R35 is the target residue to watch. It is a positive charge on a helix, close to the greasy side chains of I30, A31, V34 and L39. What should a binder put against it, and against the acids E89, E109 and E127 nearby?

The target is acetyl-CoA acetyltransferase from Actinomycetes, and the binder is a nanobody. Every structure and every verdict below is computed from modelled complexes; nothing is measured.

Target: MPQITFTMATACETVDSVYATLSSGTQTMIAKGVRAEALGETSTVHAVLAKLKPLFLSTGNTFADTASKVSDPDMKAALNKLAEAARKEATFSSFAQFRSLESMTAAPEAVLKQKCSQAGSPLQNIE

Starting binder: QVQLQESGGGLVQAGGSLRLTCALSERIDSRLALGWFRQPPGKEREFVASLYVFDGSTHYTDSVKGRFTISRDNAENTLYLQMNSLKTEDTAVYYCAARRLLKGLGLRFEDYWGQGTQVTVSS

Predicted structure:
């Protein structure tokens, strides 16, 4: 079947929906895991990460799928980098490992913000 | 931006009590964690107490356990530090702090600090 090409607006709406799900589905669990790690509660850290793993994998798959459907090369590259970062998050065994993602995610998220603002569909669920 | 304003510092005799107040400009329950730090004269800022918003759990540095209590009032957007049985080594500038998890992929925090309030404990 031919690939469907998203408009930039459709891609931005799809991406914003992913960020909305991340925000609503992860904040309490991340807080619990970060606290547990600071207290040396390793079994709780692993349990929290196991619960987060399916969400990170789903996020990565959605970013990669969206990348395949956009024509803008900067948007496509940014989405693929974020897909890679989300899939890497799914492999972590500690919350300390998440610090390595700042260098991976800052620039591609800035591209998403810029492109979506320019398209009149600004992201509402990213900071 | 979140603004934090400390009050309640001052001069107190050893063995006395003092309650510090920190007013937040935004909802206290939207924070990941809240805390108090202090900077004794000529020393680096050090952790005193923290409170995790999602379950209300608290943590204290060893030197203040049993003497200090961190608490909050969500309706007033206010964080407290009740300091009992004060000692001269508790003399410091006390800072209120708040940490928020930023929306986005990854683990990024934004930390907000108050201006500090002086606590002086005399013998």
């Amino acid at each position: 079947m031919p690939q469907i090409t998203f408009t930039m607006a459709t891609a931005c709406e799809t991406v914003d929906s992913v960020y909305a799900t991340l925000s609503s589905g992860t904040q309490t669990m991340i807080a619990k895991g970060v606290r547990a790690e600071a207290l040396g509660e390793t079994s709780t850290v692993h349990a929290v990460l196991a619960k987060l793993k399916p969400l990170f994998l789903s996020t990565g798959n959605t970013f990669a799928d969206t990348a395949s459907k956009v024509s803008d090369p900067d948007m496509k590259a940014a989405l693929n980098k974020l897909a890679e970062a989300a899939r890497k998050e799914a492999t972590f065994s500690s919350f300390a490992q998440f610090r390595s993602l700042e260098s991976m995610t800052a620039a591609p998220e800035a591209v998403l913000k810029q492109k979506c603002s320019q398209a009149g569909s600004p992201l509402q669920n990213i900071e | 931006q979140v603004q934090l304003q400390e009050s309640g510092g001052g001069l107190v005799q050893a063995g006395g009590s003092l309650r510090l107040t920190c007013a937040l400009s935004e909802r206290i329950d939207s924070r990941l964690a809240l805390g108090w730090f202090r900077q004794p004269p000529g020393k680096e800022r050090e952790f005193v107490a923290s409170l995790y918003v999602f379950d209300g759990s608290t943590h204290y540095t060893d030197s203040v356990k049993g003497r200090f209590t961190i608490s909050r009032d969500n309706a007033e957007n206010t964080l407290y530090l009740q300091m009992n049985s004060l000692k001269t080594e508790d003399t410091a500038v006390y800072y209120c702090a708040a940490r928020r998890l930023l929306k986005g992929l990854g683990l990024r925090f934004e930390d907000y600090w108050g201006q500090g309030t002086q606590v002086t404990v005399s013998s």

Numbering runs sequentially along each chain. In the starting model, binder residues Y52, F54, D55 and S57 (CDR2) all meet the target's R35, while CDR3, from R100 to R108, covers the acids and a hydrophobic patch. This is the first baseline.

## Step 1: F54D and R108F

Does this pair of edits strengthen the binding of the binder to the target? F54 (CDR2) packs on the target's T28, A31, K32 and R35. R108 (CDR3) packs on E102, forms a salt bridge with E109 and hydrogen-bonds to the backbone of E127.

No, predicted binding gets much weaker, and the baseline stays. D54 gains a salt bridge with R35 but keeps only T28 of the packing, and F108 keeps only E102. Phenylalanine has no charge to offer E109, which probably hurts, though the pair can't be separated.

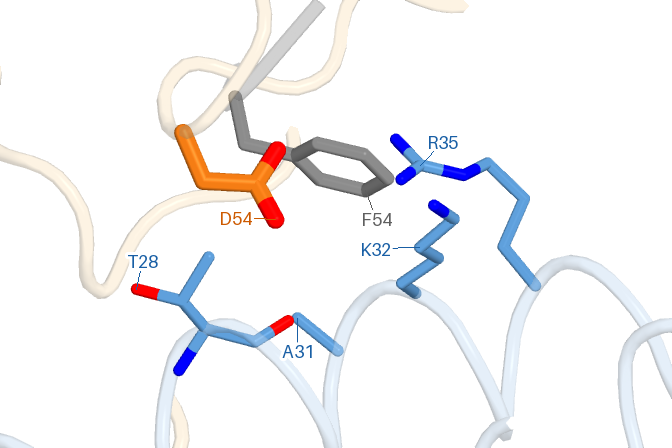
F54D, with the old side chain in gray, the new one in orange and the target's T28, A31, K32 and R35 in blue. Dashes in these pictures mark polar contacts in a single prediction; the description keeps to bonds found in a majority of the models.

## Step 2: Y52D and L101N

Is this pair deleterious to binding of the target? Y52 (CDR2) packs on the target's R35; L101 (CDR3) packs on Q27 and I30.

Yes, strongly deleterious by prediction; the baseline stays. The model no longer places the binder reliably, so there are no new contacts to read. Polar N101 is likely a poor partner for I30, but either edit could be to blame.

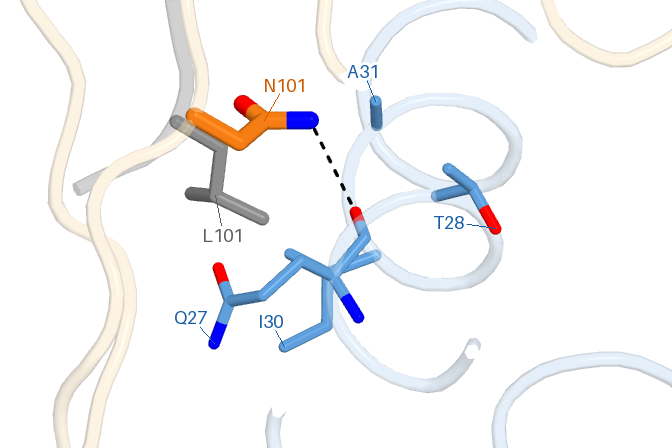
L101N, shown with the target's Q27, T28, I30 and A31.

## Step 3: G106R

Up, down, or flat: predicted binding after G106R? G106 (CDR3) has no side chain, and its backbone hydrogen-bonds to the target's E89.

Flat, so the baseline stays. R106 packs on the target's E102, T105 and A106 and forms a salt bridge with E109, but the bond to E89 goes. Gain and loss may simply offset each other.

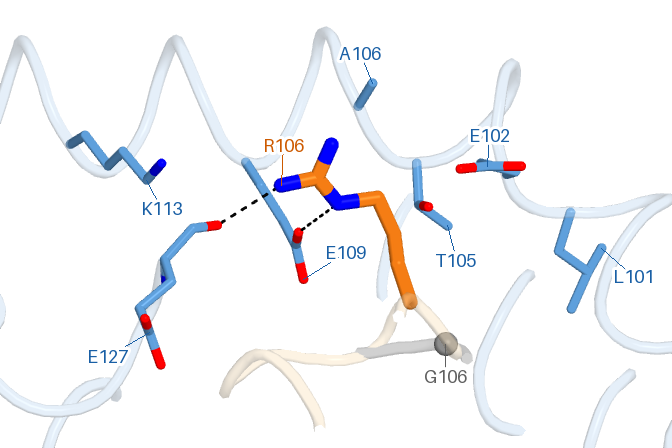
G106R, shown with the target's L101, E102, T105, A106, E109, K113 and E127.

## Step 4: F54Y and R108P

Does this pair strengthen binding? F54 again starts from its packing on T28, A31, K32 and R35, and R108 from its contacts with E102, E109 and E127.

No, predicted binding gets much weaker, and the baseline stays. Y54 packs only on T28. P108 packs on the target's I30 and F98, but it is uncharged and gives up the salt bridge with E109, a likely part of the cost.

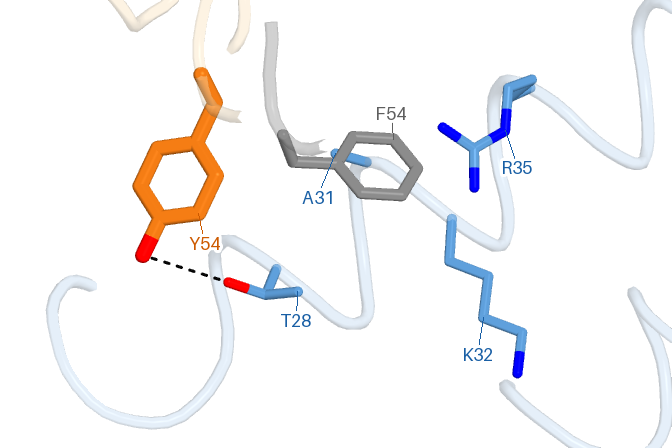
F54Y, shown with the target's T28, A31, K32 and R35.

## Step 5: G104A and D111T

Is this pair deleterious? G104 (CDR3) lies lightly against the target's Y19, E109, N125 and I126. D111, at the end of CDR3, has no lasting contact.

Yes, strongly so in the prediction, and the baseline stays. No reliable placement survives. Even alanine is larger than glycine, so crowding at 104 is possible, but the contacts can't settle it.

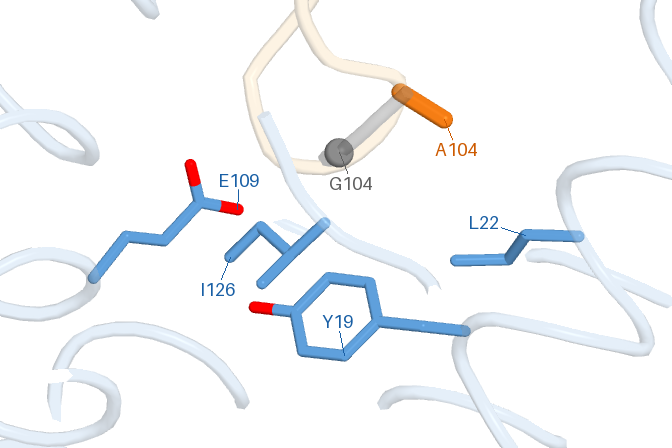
G104A laid onto the earlier design's pose, with the target's Y19, L22, E109 and I126.

## Step 6: F54V

Up, down, or flat: predicted binding after F54V alone? The residue at stake is the same phenylalanine, packed on T28, A31, K32 and R35.

Down, and the baseline stays. V54 still packs on T28 and A31 but loses K32 and R35. Valine is smaller and not aromatic, so it probably covers too little. Nearby, binder L32 and R100 also lose their contacts with A31 and E127.

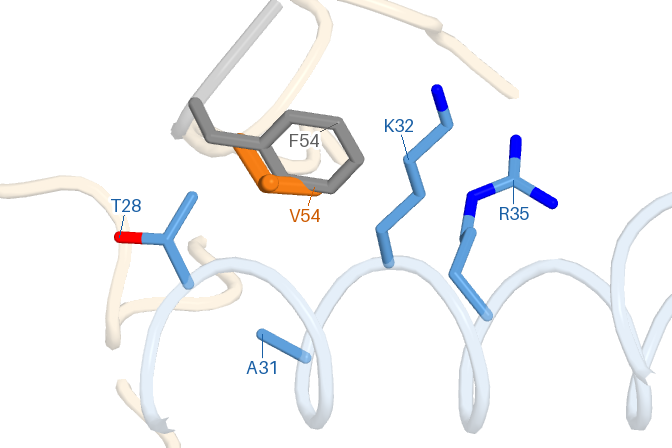
F54V, shown with the target's T28, A31, K32 and R35.

## Step 7: G104E and L105K

Does this pair strengthen binding? G104 has its light contacts near N125. L105 (CDR3) packs on the target's L82, A85, A86, E89 and T105, and its backbone hydrogen-bonds to E109.

No, predicted binding gets much weaker; the baseline stays. Again the binder has no dependable placement. Two charged side chains replace a glycine and a leucine, and K105 would likely sit badly against L82, A85 and A86.

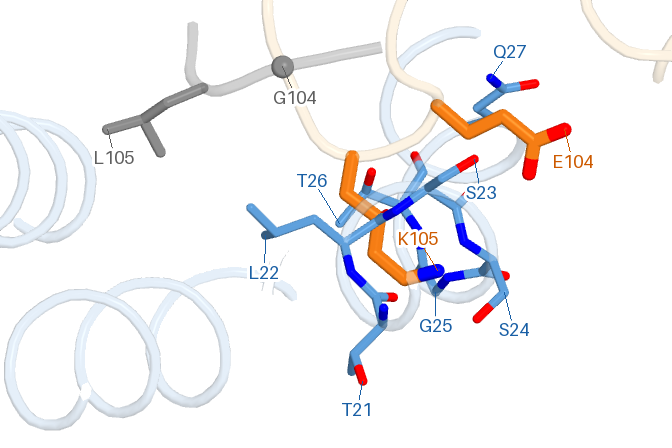
G104E and L105K laid onto the earlier design's pose, with the target's T21 to Q27.

## Step 8: R31I and L107V

Is this pair deleterious? R31 (CDR1) has no steady contact. L107 (CDR3) packs on the target's V34, F95 and F98.

No; it is advantageous by prediction, and both edits join the baseline. I31 only grazes Q27. V107 keeps F95 and F98 and trades V34 for I30, so a smaller hydrophobic residue still suits this greasy patch. Which edit helps more is unknown.

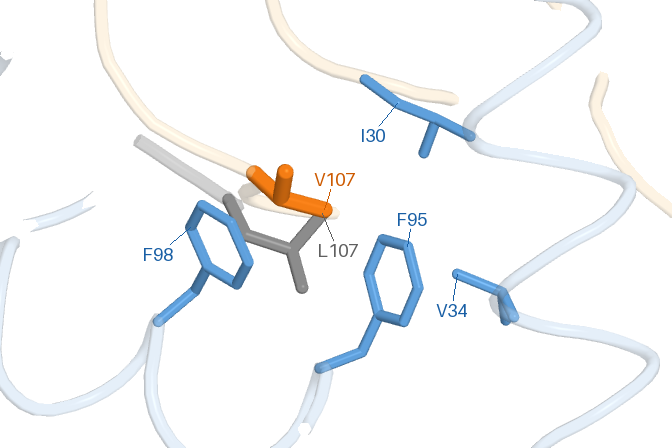
L107V, shown with the target's I30, V34, F95 and F98.

## Step 9: K103T and G104P

Up, down, or flat: predicted binding after this pair? K103 (CDR3) packs on the target's N125, I126 and E127 and makes backbone hydrogen bonds to E127. G104 touches its neighbors lightly.

Down, by a wide margin; the baseline stays. T103 loses all of those contacts, while P104 packs on L22. L105 also loses A85, E89 and T105. Threonine is shorter and uncharged, a likely handicap beside E127.

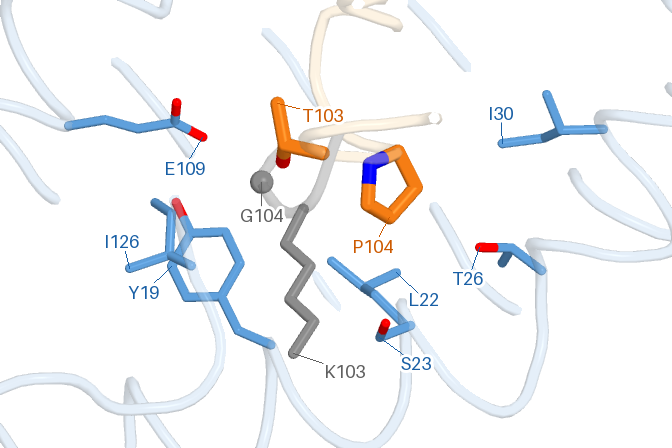
K103T and G104P, shown with the target's Y19, L22, S23, T26, I30, E109 and I126.

## Step 10: S30T and K103Y

Does this pair strengthen binding? S30 (CDR1) brushes the target's Q27, and K103 holds N125, I126 and E127.

No, predicted binding gets weaker, and the baseline stays. Yet T30 now packs on Q27, and Y103 keeps every K103 contact and adds S23. The one listed loss is G106's backbone bond to E89. The contacts explain little, though losing lysine's charge near E127 may matter.

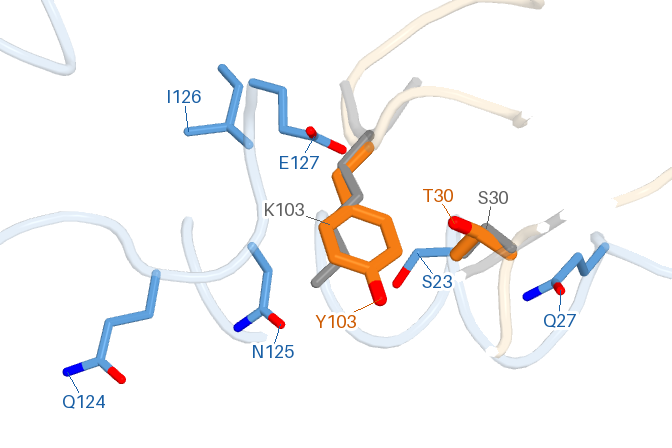
S30T and K103Y, shown with the target's S23, Q27, Q124, N125, I126 and E127.

## Step 11: L32R and Y52E

Is this pair deleterious? L32 (CDR1) packs on the target's A31, and Y52 on R35.

Yes, deleterious by prediction; the baseline stays. R32 still packs on A31 and gains a hydrogen bond to Q27, and E52 still packs on R35. The losses fall in CDR3, where L105 leaves A85 and E89 and V107 leaves F95. Why is unclear.

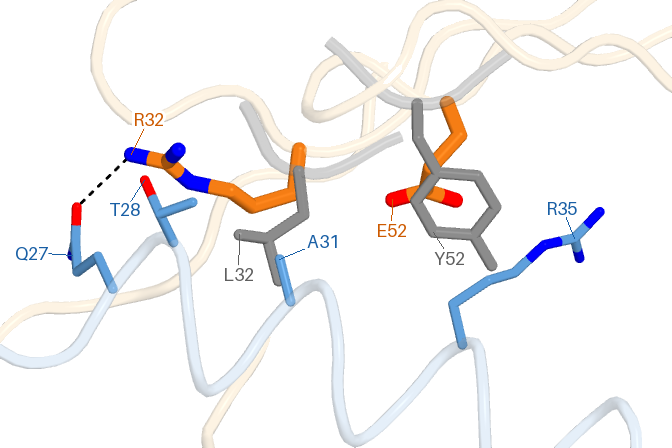
L32R and Y52E, shown with the target's Q27, T28, A31 and R35.

## Step 12: D29S

Up, down, or flat: predicted binding after D29S? D29 (CDR1) has no steady contact with the target.

Flat; the baseline stays. The backbone of S29 now hydrogen-bonds to the target's Q27, but one such bond at the edge is perhaps too little to count.

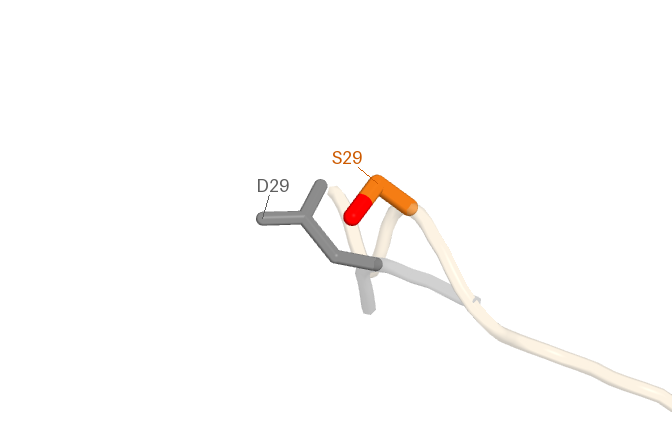
D29S, with no target residue close enough to be drawn.

## Step 13: H59E and G106M

Does this pair strengthen binding? H59 (CDR2) packs on the target's L39, and the backbone of G106 bonds to E89.

No, predicted binding gets weaker, and the baseline stays. E59 hardly meets L39, a poor match for a charge. M106 packs on the target's L101 and E102 but loses the bond to E89. The two effects can't be split.

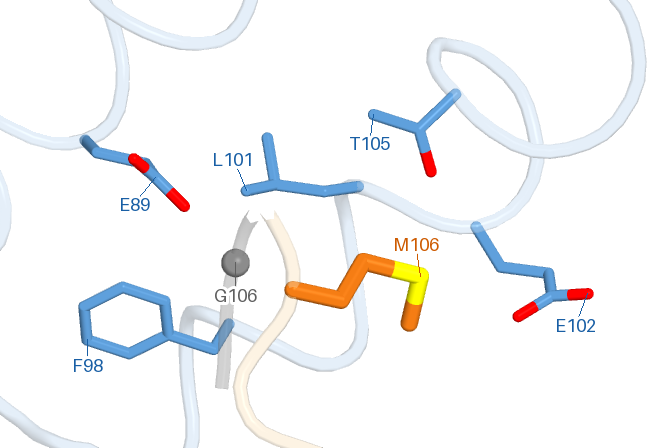
G106M, shown with the target's E89, F98, L101, E102 and T105.

## Step 14: L32I

Is L32I deleterious? L32 packs on the target's A31 alone.

No; it is advantageous by prediction, and I32 joins the baseline. I32 packs on both Q27 and A31, and D29's backbone now bonds to Q27. The side chain stays hydrophobic and equal in size, so the wider packing is the likelier benefit.

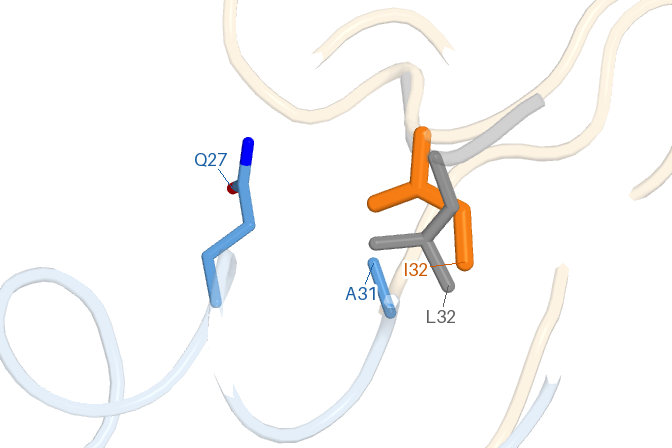
L32I, shown with the target's Q27 and A31.

## Step 15: D55W

Up, down, or flat: predicted binding after D55W? D55 (CDR2) forms a salt bridge with the target's R35.

Down; the baseline stays. W55 packs on T28 and K32, but the salt bridge is gone, and F54 leaves K32 and R35 for Q27. Tryptophan's bulk apparently doesn't replace a negative charge here.

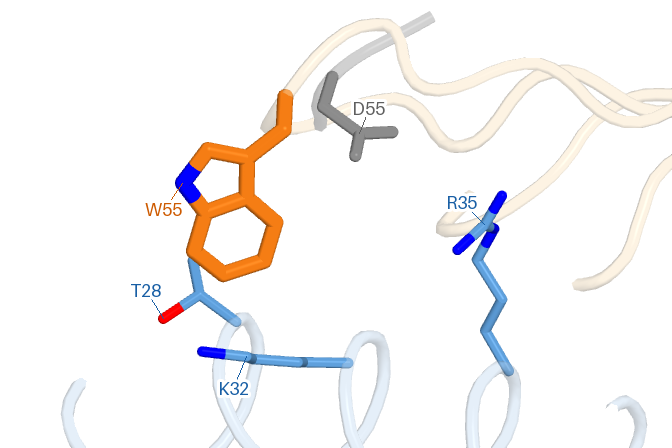
D55W, shown with the target's T28, K32 and R35.

## Step 16: D29P and K103N

Does this pair strengthen binding? D29's backbone bonds to the target's Q27, and K103 holds N125, I126 and E127.

No, predicted binding gets weaker, and the baseline stays. P29 loses its bond, and I32 leaves Q27. N103 gains a hydrogen bond to S23 and keeps E127, but not its packing on N125 and I126. Asparagine is shorter than lysine, which may explain that part.

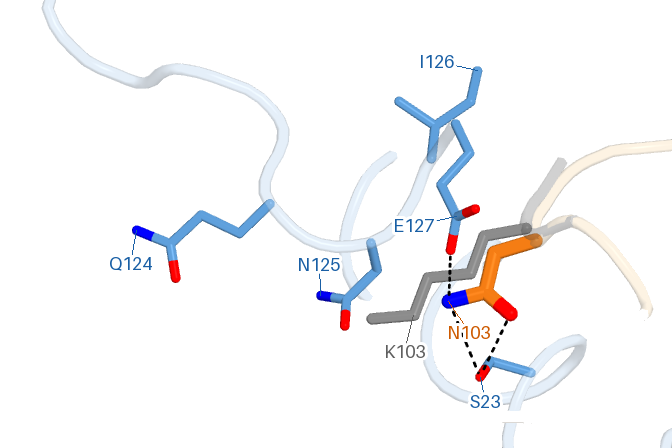
K103N, shown with the target's S23, Q124, N125, I126 and E127.

## Step 17: R99L and L105Q

Is this pair deleterious? R99 (CDR3) has no steady contact. L105 packs on the target's L82, A85, A86, E89 and T105, with a backbone bond to E109.

No; it is advantageous by prediction, and both edits join the baseline. Q105 packs on T59 and L82 and hydrogen-bonds to E89 and to the backbone of L82. Its polar side chain probably suits this mixed pocket. L99 only skims the target's V34 and R99, and its share is unknown.

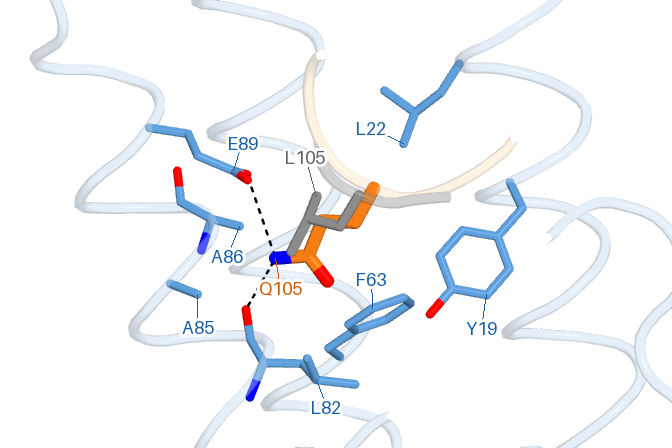
L105Q, shown with the target's Y19, L22, F63, L82, A85, A86 and E89.

## Step 18: S57W and G104K

Up, down, or flat: predicted binding after this pair? S57 (CDR2) hydrogen-bonds to the target's R35, and G104's backbone bonds to that of N125.

Down; the baseline stays. W57 packs on R35 and L39. K104 forms a salt bridge with E109 but sits near the target's K113, and that like charge may count against it.

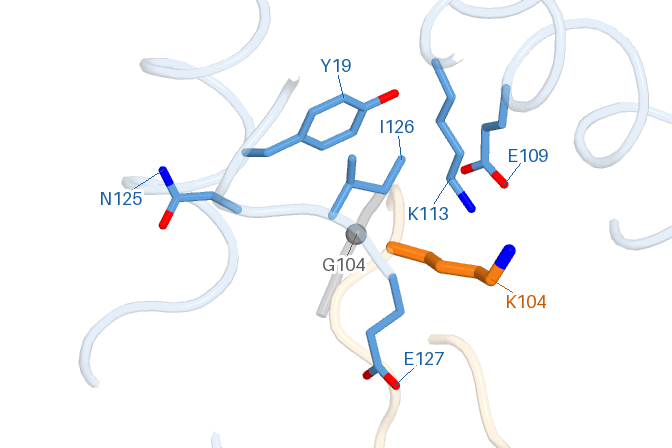
G104K, shown with the target's Y19, E109, K113, N125, I126 and E127.

## What this target wants

The best design carries R31I, L32I, R99L, L105Q and L107V, and is predicted to bind far better than the start.

Final binder: QVQLQESGGGLVQAGGSLRLTCALSERIDSIIALGWFRQPPGKEREFVASLYVFDGSTHYTDSVKGRFTISRDNAENTLYLQMNSLKTEDTAVYYCAALRLLKGQGVRFEDYWGQGTQVTVSS

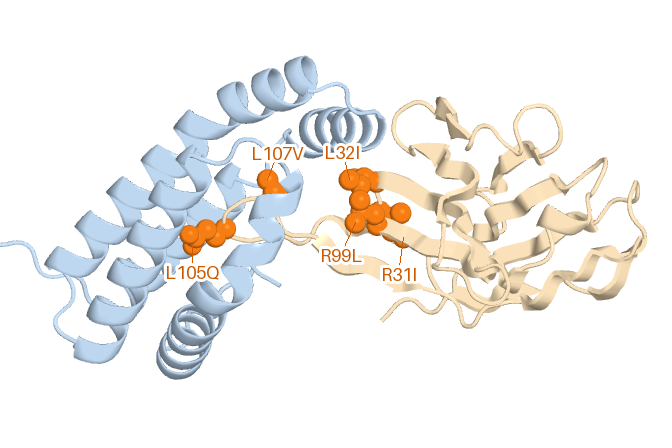
The whole final complex, target pale blue and binder pale orange, with the side chains that differ from the start as orange spheres.

Around R35, the predictions favor an aromatic F54 beside an acidic D55. V54 and W55 each lose when tried alone, and Y54 and D54 lose in pairs. Position 32 favors a hydrophobic side chain, isoleucine over leucine. Position 107 accepts a small one against F95 and F98.

In CDR3, keeping K103 beside E127 looks wise, since threonine, tyrosine and asparagine all lose there, though always with a partner edit. G104 is similar: alanine, glutamate, proline and lysine all fail, again in pairs. R108, facing E109, also seems worth keeping. Position 105 appears to favor a polar, uncharged glutamine over lysine, while 106 tolerates arginine without gain.

What the predictions advise against is giving up the charge that faces R35, shrinking F54, or filling the space at G104. New contacts alone are no guarantee: several edits gain them and still lose.